The surface we are looking at today is mostly helical, with a little loop, and it mixes aromatic, aliphatic, polar and charged side chains. It belongs to a RyR domain-containing protein from Adlercreutzia, possibly a single domain of it, and the binder meant to cover it is a nanobody.

Here is the target: MLPFSYSCAAFTASEVECLAILEHRRWLRERQHAGWRYGVMKDVATKRSPYLVPWEELPDRAKEWNRSAVRSIPSLLASVNLAVVK

And here is the starting nanobody: DVQLVESGGGLVQAGGSLRVSCAASGRTSSIYLSGWFRQAPGKEREFVAAISSIRDDEYYADSVKGRFTISRDSAKNTVYLQMNSLKPEDTAVYYCAATPFYLYDLIGSEGLYNYWGQGTQVTVSS

Backbone model:
């Protein structure tokens, strides 16, 4: 039992949003370092992606992909007996 | 539950090409990452390639970059590995793997993957 632990629950909606933005920014940096640039359609041969845009310009569906990834983190940690502590 | 079935393995000459396929069935909507591992006789199973269901990002082991291409057909719930410029060192059983988890730093780790196929043999002769 942790002396200051209140909850090891899932992220709040506000936390999910913040972390999803950060995950998108991490993805942008990784893609750009690998030579990827914006393009209207994904094209692996020319390294183009329509998602290489700022968070604010992402379609809601693409934003939701990032939110879903963040939401899965507590379950992944729990599978190895770890938890998010705030 | 998710079931994975590999196909397309076989015998091929060095320098040749082969495509292996992994068909997924069951609760496939929860899969975020699909990939391939391989195991040669007497060796540990090693990462080959993976593709995310998010943006179809592709990831490769250094030993196969430029020679292998992973792709996905979401309508068929199938992942493909196109293997070109094959070498005898590519001889192995190729396993399809999938996971509902997406954590970038663990993409090459067997432990991230919850679902595994039975494997398909790829043999590259000199």
């Amino acid at each position: 039992m942790l002396p200051f632990s209140y909850s090891c629950a899932a992220f709040t909606a506000s936390e999910v949003e913040c972390l999803a933005i950060l995950e998108h920014r991490r993805w942008l940096r990784e893609r750009q370092h690998a030579g990827w640039r914006y393009g209207v359609m994904k094209d692996v041969a020319t390294k183009r992606s329509p998602y290489l845009v700022p968070w604010e310009e992402l379609p809601d569906r693409a934003k939701e992909w990032n939110r879903s990834a963040v939401r899965s983190i507590p379950s992944l940690l729990a599978s190895v007996n770890l938890a998010v502590v705030k | 539950d998710v079931q994975l079935v590999e196909s397309g393995g076989g015998l091929v000459q060095a320098g040749g090409s082969l495509r292996v396929s992994c068909a997924a069935s069951g609760r496939t909507s929860s899969i975020y990452l699909s990939g391939w591992f391989r195991q040669a006789p007497g060796k540990e199973r090693e990462f080959v390639a993976a593709i995310s269901s998010i943006r179809d990002d592709e990831y490769y082991a250094d030993s196969v970059k430029g020679r292998f291409t992973i792709s996905r057909d979401s309508a068929k719930n199938t992942v493909y590995l196109q293997m070109n410029s094959l070498k005898p060192e590519d001889t192995a059983v190729y396993y399809c793997a999938a996971t509902p988890f997406y954590l970038y730093d663990l993409i090459g780790s067997e432990g991230l993957y919850n679902y595994w196929g039975q494997g398909t043999q790829v043999t590259v002769s000199s």

Numbering runs sequentially along each chain, without an antibody scheme. Every structure and binding outcome you will hear about is computed, not measured. Each mutant carries one edit to the nanobody and is compared with the parent sequence, meaning the best design so far.

We begin with Tyr102Phe, in CDR3. The starting nanobody cannot be placed reliably on the target, so the tyrosine has no contacts we can trust. The mutant is predicted to associate less readily than the parent sequence. Its placement is just as uncertain, so contacts cannot tell us why, and we keep the tyrosine.

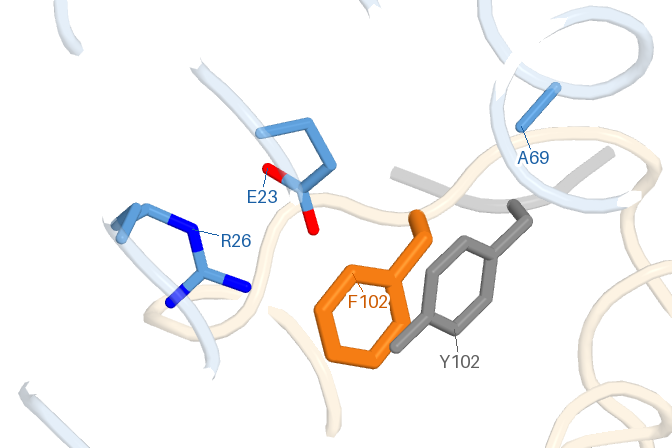
Tyr102Phe near target Glu23, Arg26 and Ala69, with the old side chain gray, the new one orange and target residues blue. Dashes in these pictures mark polar contacts in a single prediction; the text follows the consensus of the predictions, so the two can differ.

Now Tyr32Leu, in CDR1, where the tyrosine likewise has no dependable partners. The predicted affinity comes out ahead of the parent sequence. We now have a credible pose, with leucine grazing the target's Ser68, Ala69 and Ser72. Perhaps its shape suits that patch of small residues better than a ring does. We carry Leu32 forward.

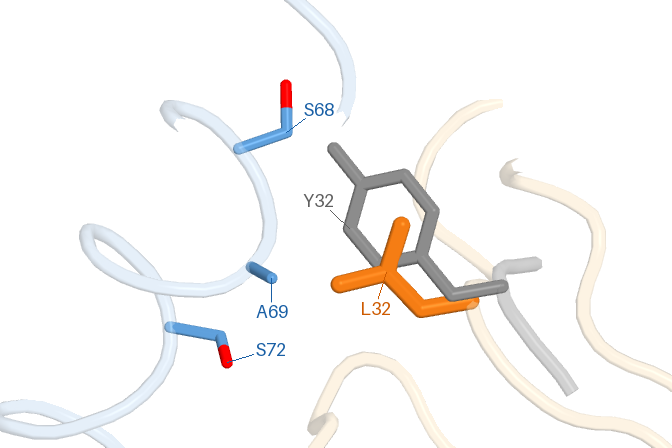
Tyr32Leu with target Ser68, Ala69 and Ser72.

Leu112Pro changes a CDR3 leucine that rests against the target's Leu76. Modelled binding holds about steady. Proline reaches Leu76 too, so its compact nonpolar ring seems an adequate substitute here. With nothing gained, the leucine stays.

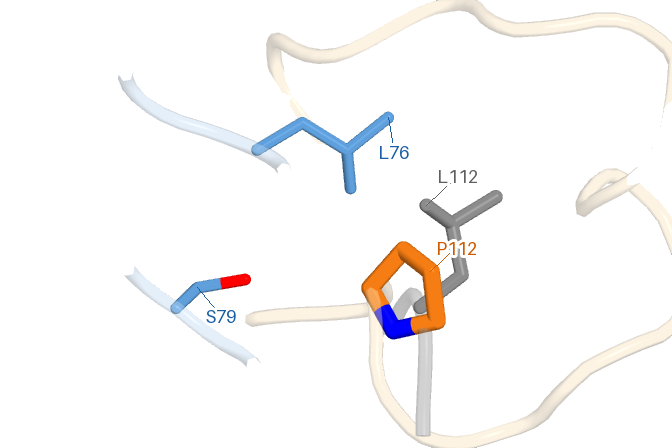
Leu112Pro with target Leu76 and Ser79.

Phe101Gly removes a CDR3 ring that lies across the target's Ser72, Ser75 and Leu76. This mutant is expected to associate about as readily as the parent sequence. Glycine only brushes Ser72, but the binder's Leu103 picks up the target's Ile73, which may offset the loss. The edit is not adopted.

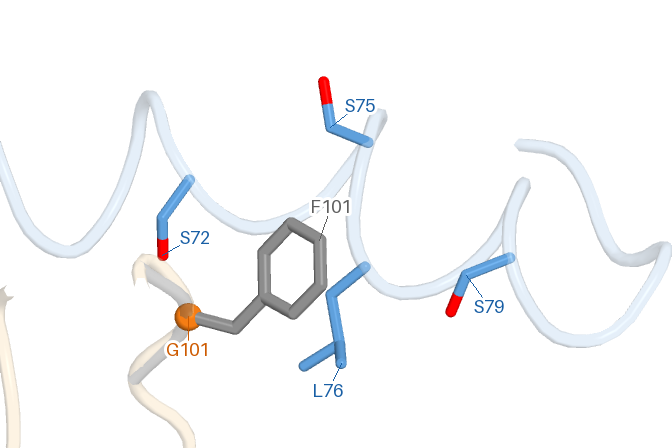
Phe101Gly with target Ser72, Ser75, Leu76 and Ser79.

Over in CDR2, Ile54Val shortens a side chain that touches the target's Trp65 and Ala69. The computed affinity comes out far ahead. Valine sits among the target's Tyr51, Arg61, Ala62 and Trp65. The binder's Leu32 now settles against Trp65 and Ala69, and its backbone hydrogen-bonds to Trp65. Meanwhile the binder's Arg55 leaves the like charge of the target's Arg26, and the binder's Tyr104 lets go of the target's Glu30. Losing one carbon apparently lets the whole nanobody reseat. This becomes the parent sequence.

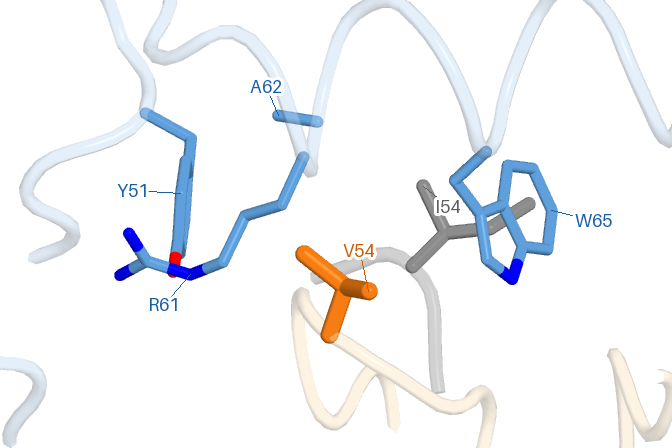
Ile54Val with target Tyr51, Arg61, Ala62 and Trp65, the old binder laid onto the new pose.

Next door is Arg55Tyr. The arginine lies against the target's Trp27, Tyr51 and Trp65, with a backbone hydrogen bond to Lys42. Predicted binding deteriorates sharply. Tyrosine keeps those partners and adds hydrogen bonds to the target's His24 and Asn66, yet the binder's Leu32 loses Trp65 and Ala69. The local gain probably comes at the price of displacing CDR1, and we keep arginine.

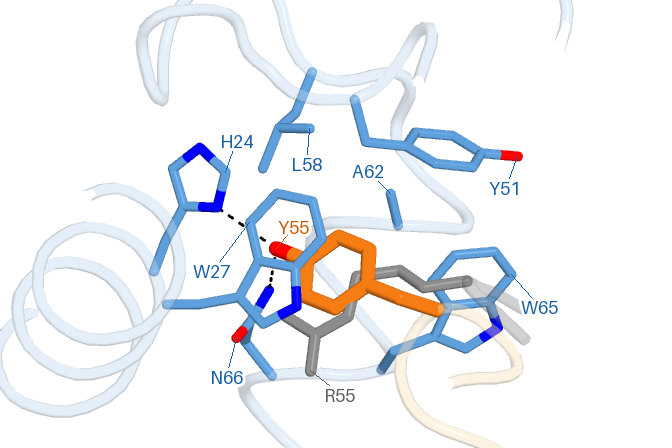
Arg55Tyr with target His24, Trp27, Tyr51, Trp65 and Asn66.

Ser109Arg alters a CDR3 serine that has no lasting contact with the target. The mutant is modelled to associate about as readily as the parent sequence. Arginine finds no partner either, and although the binder's Arg55 loses its backbone bond to the target's Lys42, that seems to cost little. Serine remains.

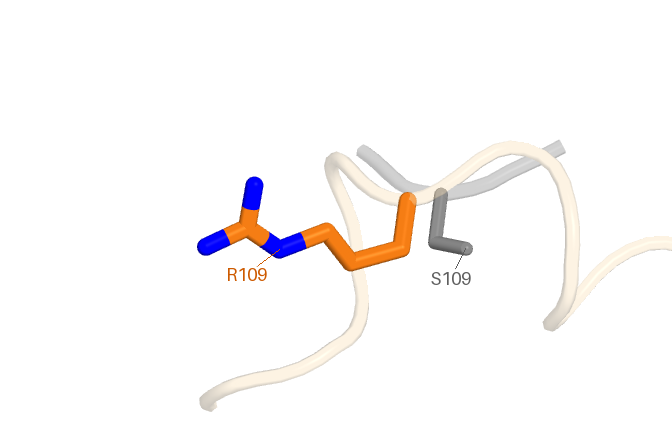
Ser109Arg, with no target residue near enough to draw.

Consider Ser53Arg, in CDR2, where serine hydrogen-bonds to the target's Trp65 through both backbone and side chain. The predicted affinity falls far behind. Arginine makes no persistent contact. The binder's Ser52 loses Trp65, and Leu32 loses its backbone bond and its contact with Ala69. The binder's Arg55 gains a salt bridge to the target's Glu23 and a hydrogen bond to Asn66, but also approaches Arg26. A long side chain presumably cannot fit where serine does, so we discard the edit.

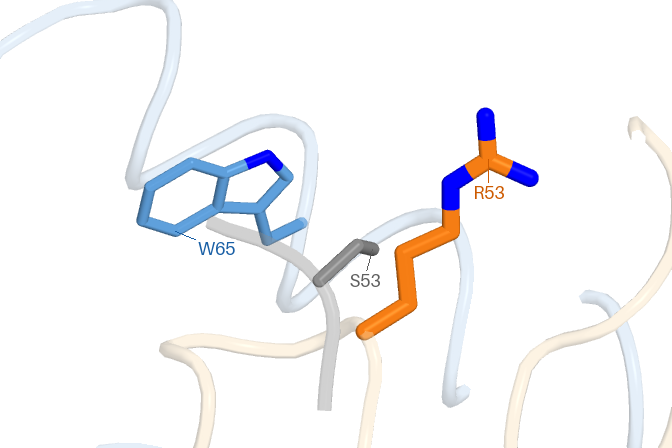
Ser53Arg with target Trp65.

We return to Phe101Gly, now with Val54 in place, and the ring again starts out on the target's Ser72, Ser75 and Leu76. This time, computed binding improves over the parent sequence. Glycine still only skims Ser72, so contacts do not explain the gain, though a more flexible CDR3 might suit the reseated nanobody. Notice that the same edit can fare differently in a different background. We carry Gly101 forward.

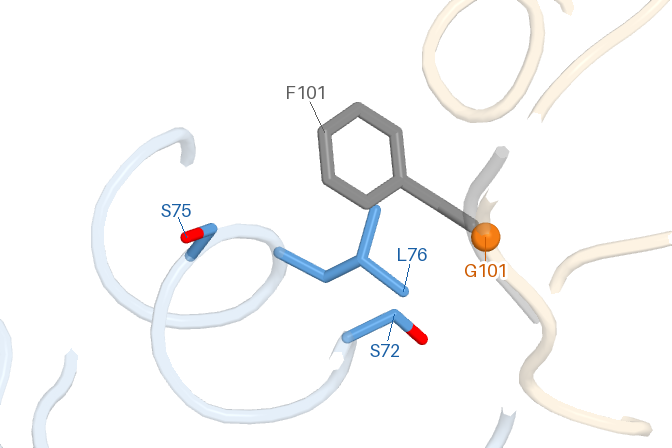
Phe101Gly with target Ser72, Ser75 and Leu76.

On this new parent sequence we revisit Arg55Tyr, with arginine lying against the target's Trp27, Tyr51 and Trp65. The mutant is predicted to associate much less readily. Tyrosine again hydrogen-bonds to the target's His24 and Asn66, and the binder's Leu32 again loses Trp65 and Ala69. It looks like the same trade as before, so arginine stays.

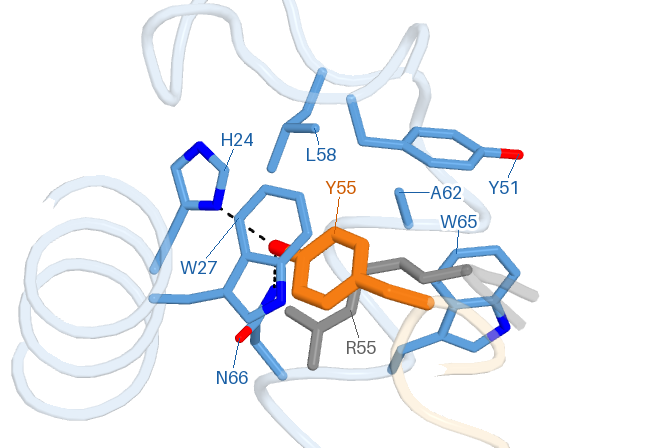
Arg55Tyr in the Gly101 background, with target His24, Trp27, Tyr51, Trp65 and Asn66.

Ser53Arg also comes round again, replacing the serine that hydrogen-bonds to the target's Trp65. Its modelled affinity trails the parent sequence by a wide margin. Arginine does touch Trp65 here, but without the hydrogen bonds. The binder's Ser52 loses Trp65, Val54 loses the target's Tyr51, Leu32 loses its backbone bond, and Arg55 shifts toward Glu23 and Arg26 as before. Crowding is again the likely cause, and we keep serine.

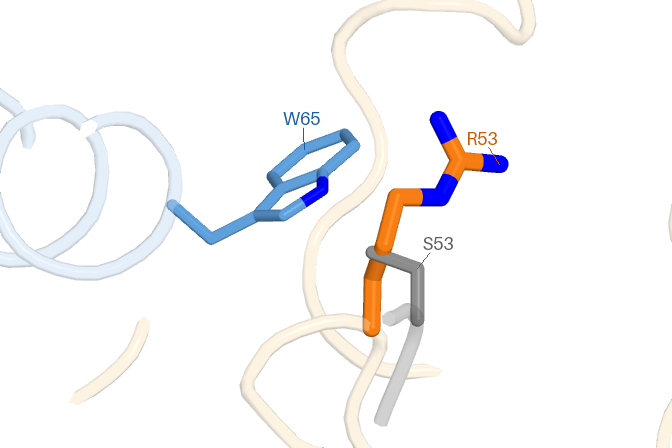
Ser53Arg in the Gly101 background, with target Trp65.

And what about Ser109Arg in this background, where the serine still has no regular partner? Predicted binding is essentially unchanged. Arginine also stays clear of the target, suggesting that this position lies outside the interface. The parent sequence stands.

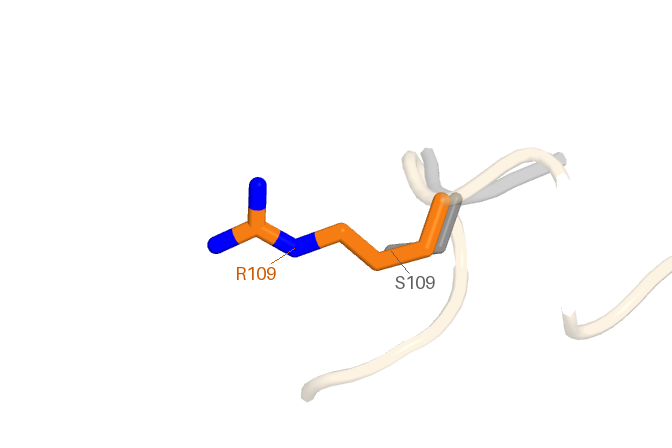
Ser109Arg in the Gly101 background, with no target residue within drawing range.

Leu32Ile swaps one isomer for another. Leucine nestles against the target's Trp65, Ser68 and Ala69, with its backbone bonded to Trp65. The mutant is expected to associate far less readily, and it can no longer be placed with any certainty. Isoleucine branches right beside the backbone, which may disturb the loop or its hydrogen bond. Recalling the original tyrosine, we can infer that shape matters here beyond hydrophobicity. Leucine stays.

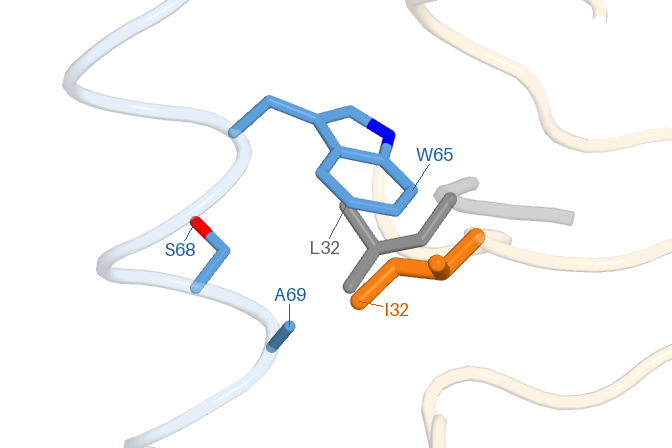
Leu32Ile with target Trp65, Ser68 and Ala69.

With Val54Arg, we change the residue tucked among the target's Tyr51, Arg61, Ala62 and Trp65. The computed affinity comes out far behind. Arginine retains only Trp65, and the binder's Leu32 loses Trp65 and Ser68. The binder's Arg55 and Tyr104 return to the target's Arg26 and Glu30, much as with isoleucine at 54. The niche seems to take only a small side chain, and a positive charge near Arg61 may add to the problem. We keep valine.

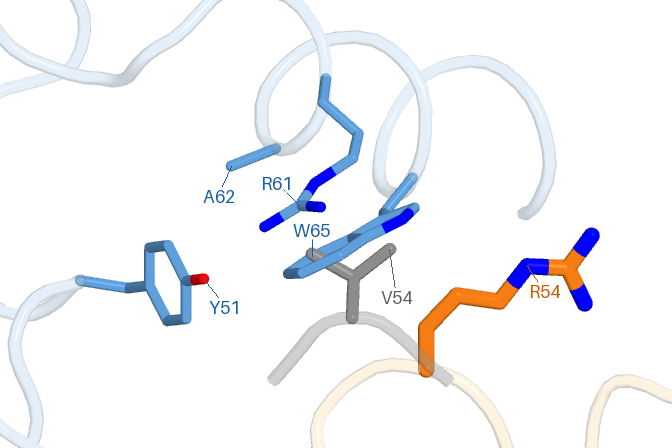
Val54Arg with target Tyr51, Arg61, Ala62 and Trp65.

Leu112Ile takes us back to the leucine resting on the target's Leu76. Modelled binding deteriorates relative to the parent sequence. Isoleucine keeps that contact, and the binder's Leu106 joins it. Farther away, though, Leu32 loses the target's Trp65 and Ser68, while Arg55 bonds to Asn66 and nears Arg26. A change of shape at this edge may tilt the nanobody, so the edit is dropped.

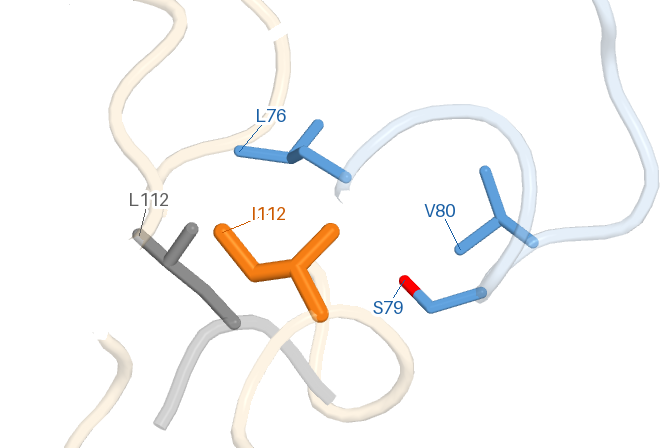
Leu112Ile with target Leu76, Ser79 and Val80.

Leu103Glu edits a CDR3 leucine that leans on the target's Ile73 and Leu76. The mutant is predicted to associate much less readily, and no trustworthy pose emerges. The likely reason is that a carboxylate pays heavily for giving up water beside nonpolar side chains. Leucine is retained.

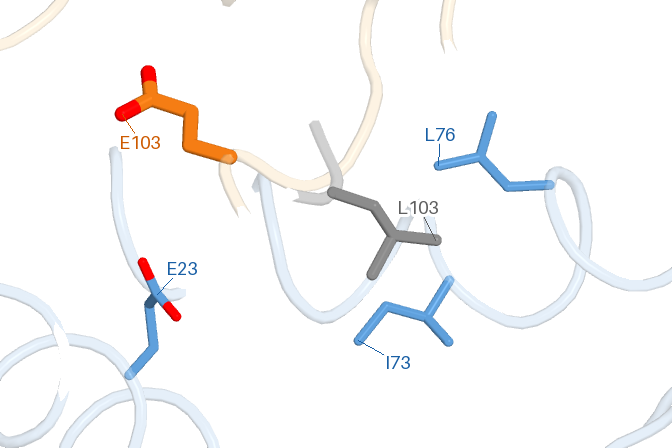
Leu103Glu with target Glu23, Ile73 and Leu76.

In CDR2, Asp56Trp replaces an aspartate that sits against the target's Lys42 and hydrogen-bonds to it through the backbone. The expected affinity lands far behind the parent sequence. Tryptophan keeps the backbone bond but loses the close packing. The binder's Leu32 comes away from Trp65 and Ser68, and Arg55 moves toward the target's Glu23, Arg26 and Asn66. Added bulk or the loss of a negative charge near lysine could be responsible, and this mutant cannot separate the two. Aspartate stays.

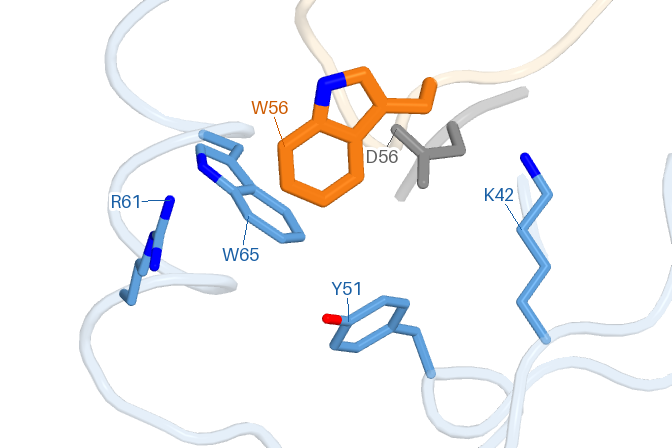
Asp56Trp with target Lys42, Tyr51, Arg61 and Trp65.

Leu112Phe puts an aromatic ring where leucine meets the target's Leu76. Predicted binding deteriorates severely, and the nanobody's position becomes uncertain. Proline was tolerated here in an earlier background and isoleucine was less so, which suggests a shape-sensitive spot with too little room for the ring. We keep leucine.

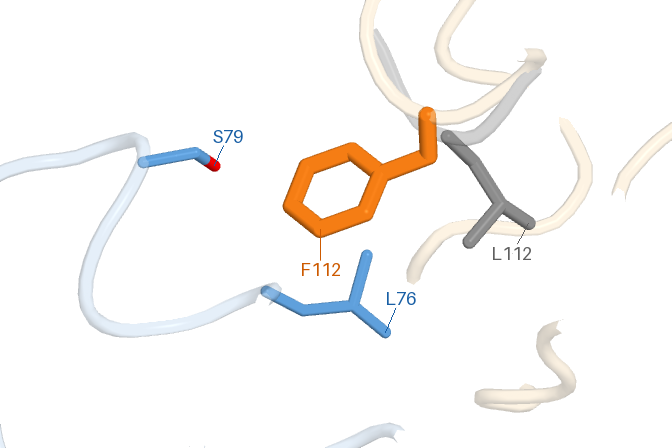
Leu112Phe with target Leu76 and Ser79, the mutant laid onto the earlier design's pose.

Ser52Arg changes a CDR2 serine lying against the target's Trp65. The mutant is modelled to associate far less readily than the parent sequence. Arginine makes only glancing contact with Trp65 and Ala69, and the binder's Leu32 loses Trp65 and Ser68. As at position 53, the longer side chain probably holds the loops off the helix, and serine stays.

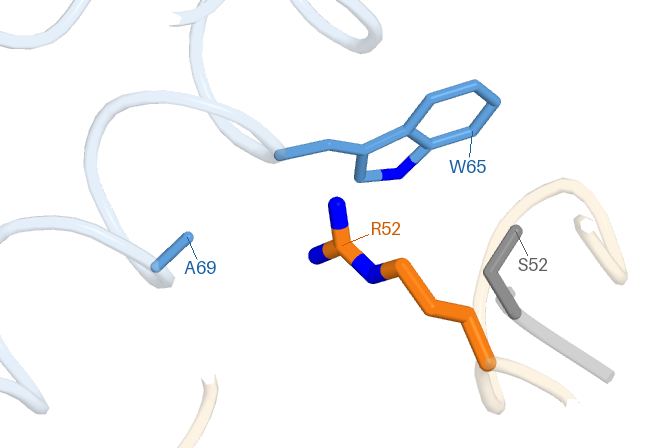
Ser52Arg with target Trp65 and Ala69.

That leaves Tyr32Leu + Ile54Val + Phe101Gly as the best design overall, with a confidently modelled interface and predicted binding far better than at the start.

Here is its sequence: DVQLVESGGGLVQAGGSLRVSCAASGRTSSILLSGWFRQAPGKEREFVAAISSVRDDEYYADSVKGRFTISRDSAKNTVYLQMNSLKPEDTAVYYCAATPGYLYDLIGSEGLYNYWGQGTQVTVSS

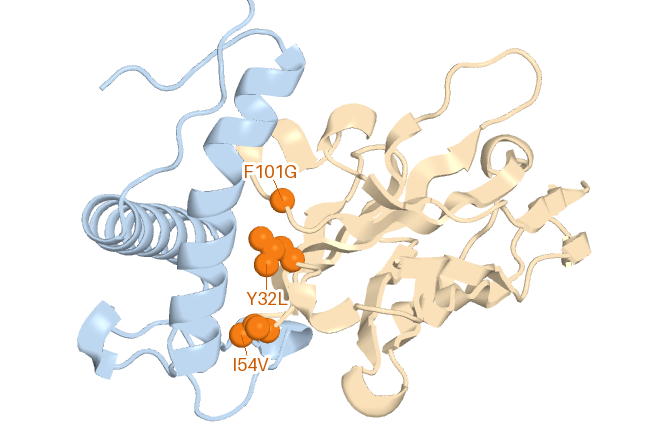
The whole final complex, with the target pale blue, the binder pale orange and the side chains that differ from the start as orange spheres.

So what does this target want? The predictions favor a close fit around its Trp65. On the binder, that means leucine at 32, small serines at 52 and 53, and valine at 54, reaching the target's Tyr51, Arg61 and Ala62. Watch the backbone bond from Leu32 to Trp65, because every weaker mutant that still has a credible pose loses it. Alongside, the predictions favor arginine at 55 against the target's aromatic rings, and aspartate at 56 beside Lys42. The binder's Asp57 also hydrogen-bonds to Trp27, though no edit tests it.

In CDR3, the predictions favor leucines at 103 and 112 for the nonpolar patch at the target's Ile73 and Leu76, and glycine at 101 once Val54 is present. Tyr102 meets the target's Trp65, Ala69 and Ser72, and Tyr104 meets Arg26, while position 109 appears indifferent to the swap we tried.

They argue against long or bulky replacements from 52 to 54 and at 56, tyrosine at 55, a negative charge at 103, and isoleucine or an aromatic ring at 32 or 112. Above all, they caution against trading the fit at Trp65 for a new hydrogen bond or salt bridge elsewhere.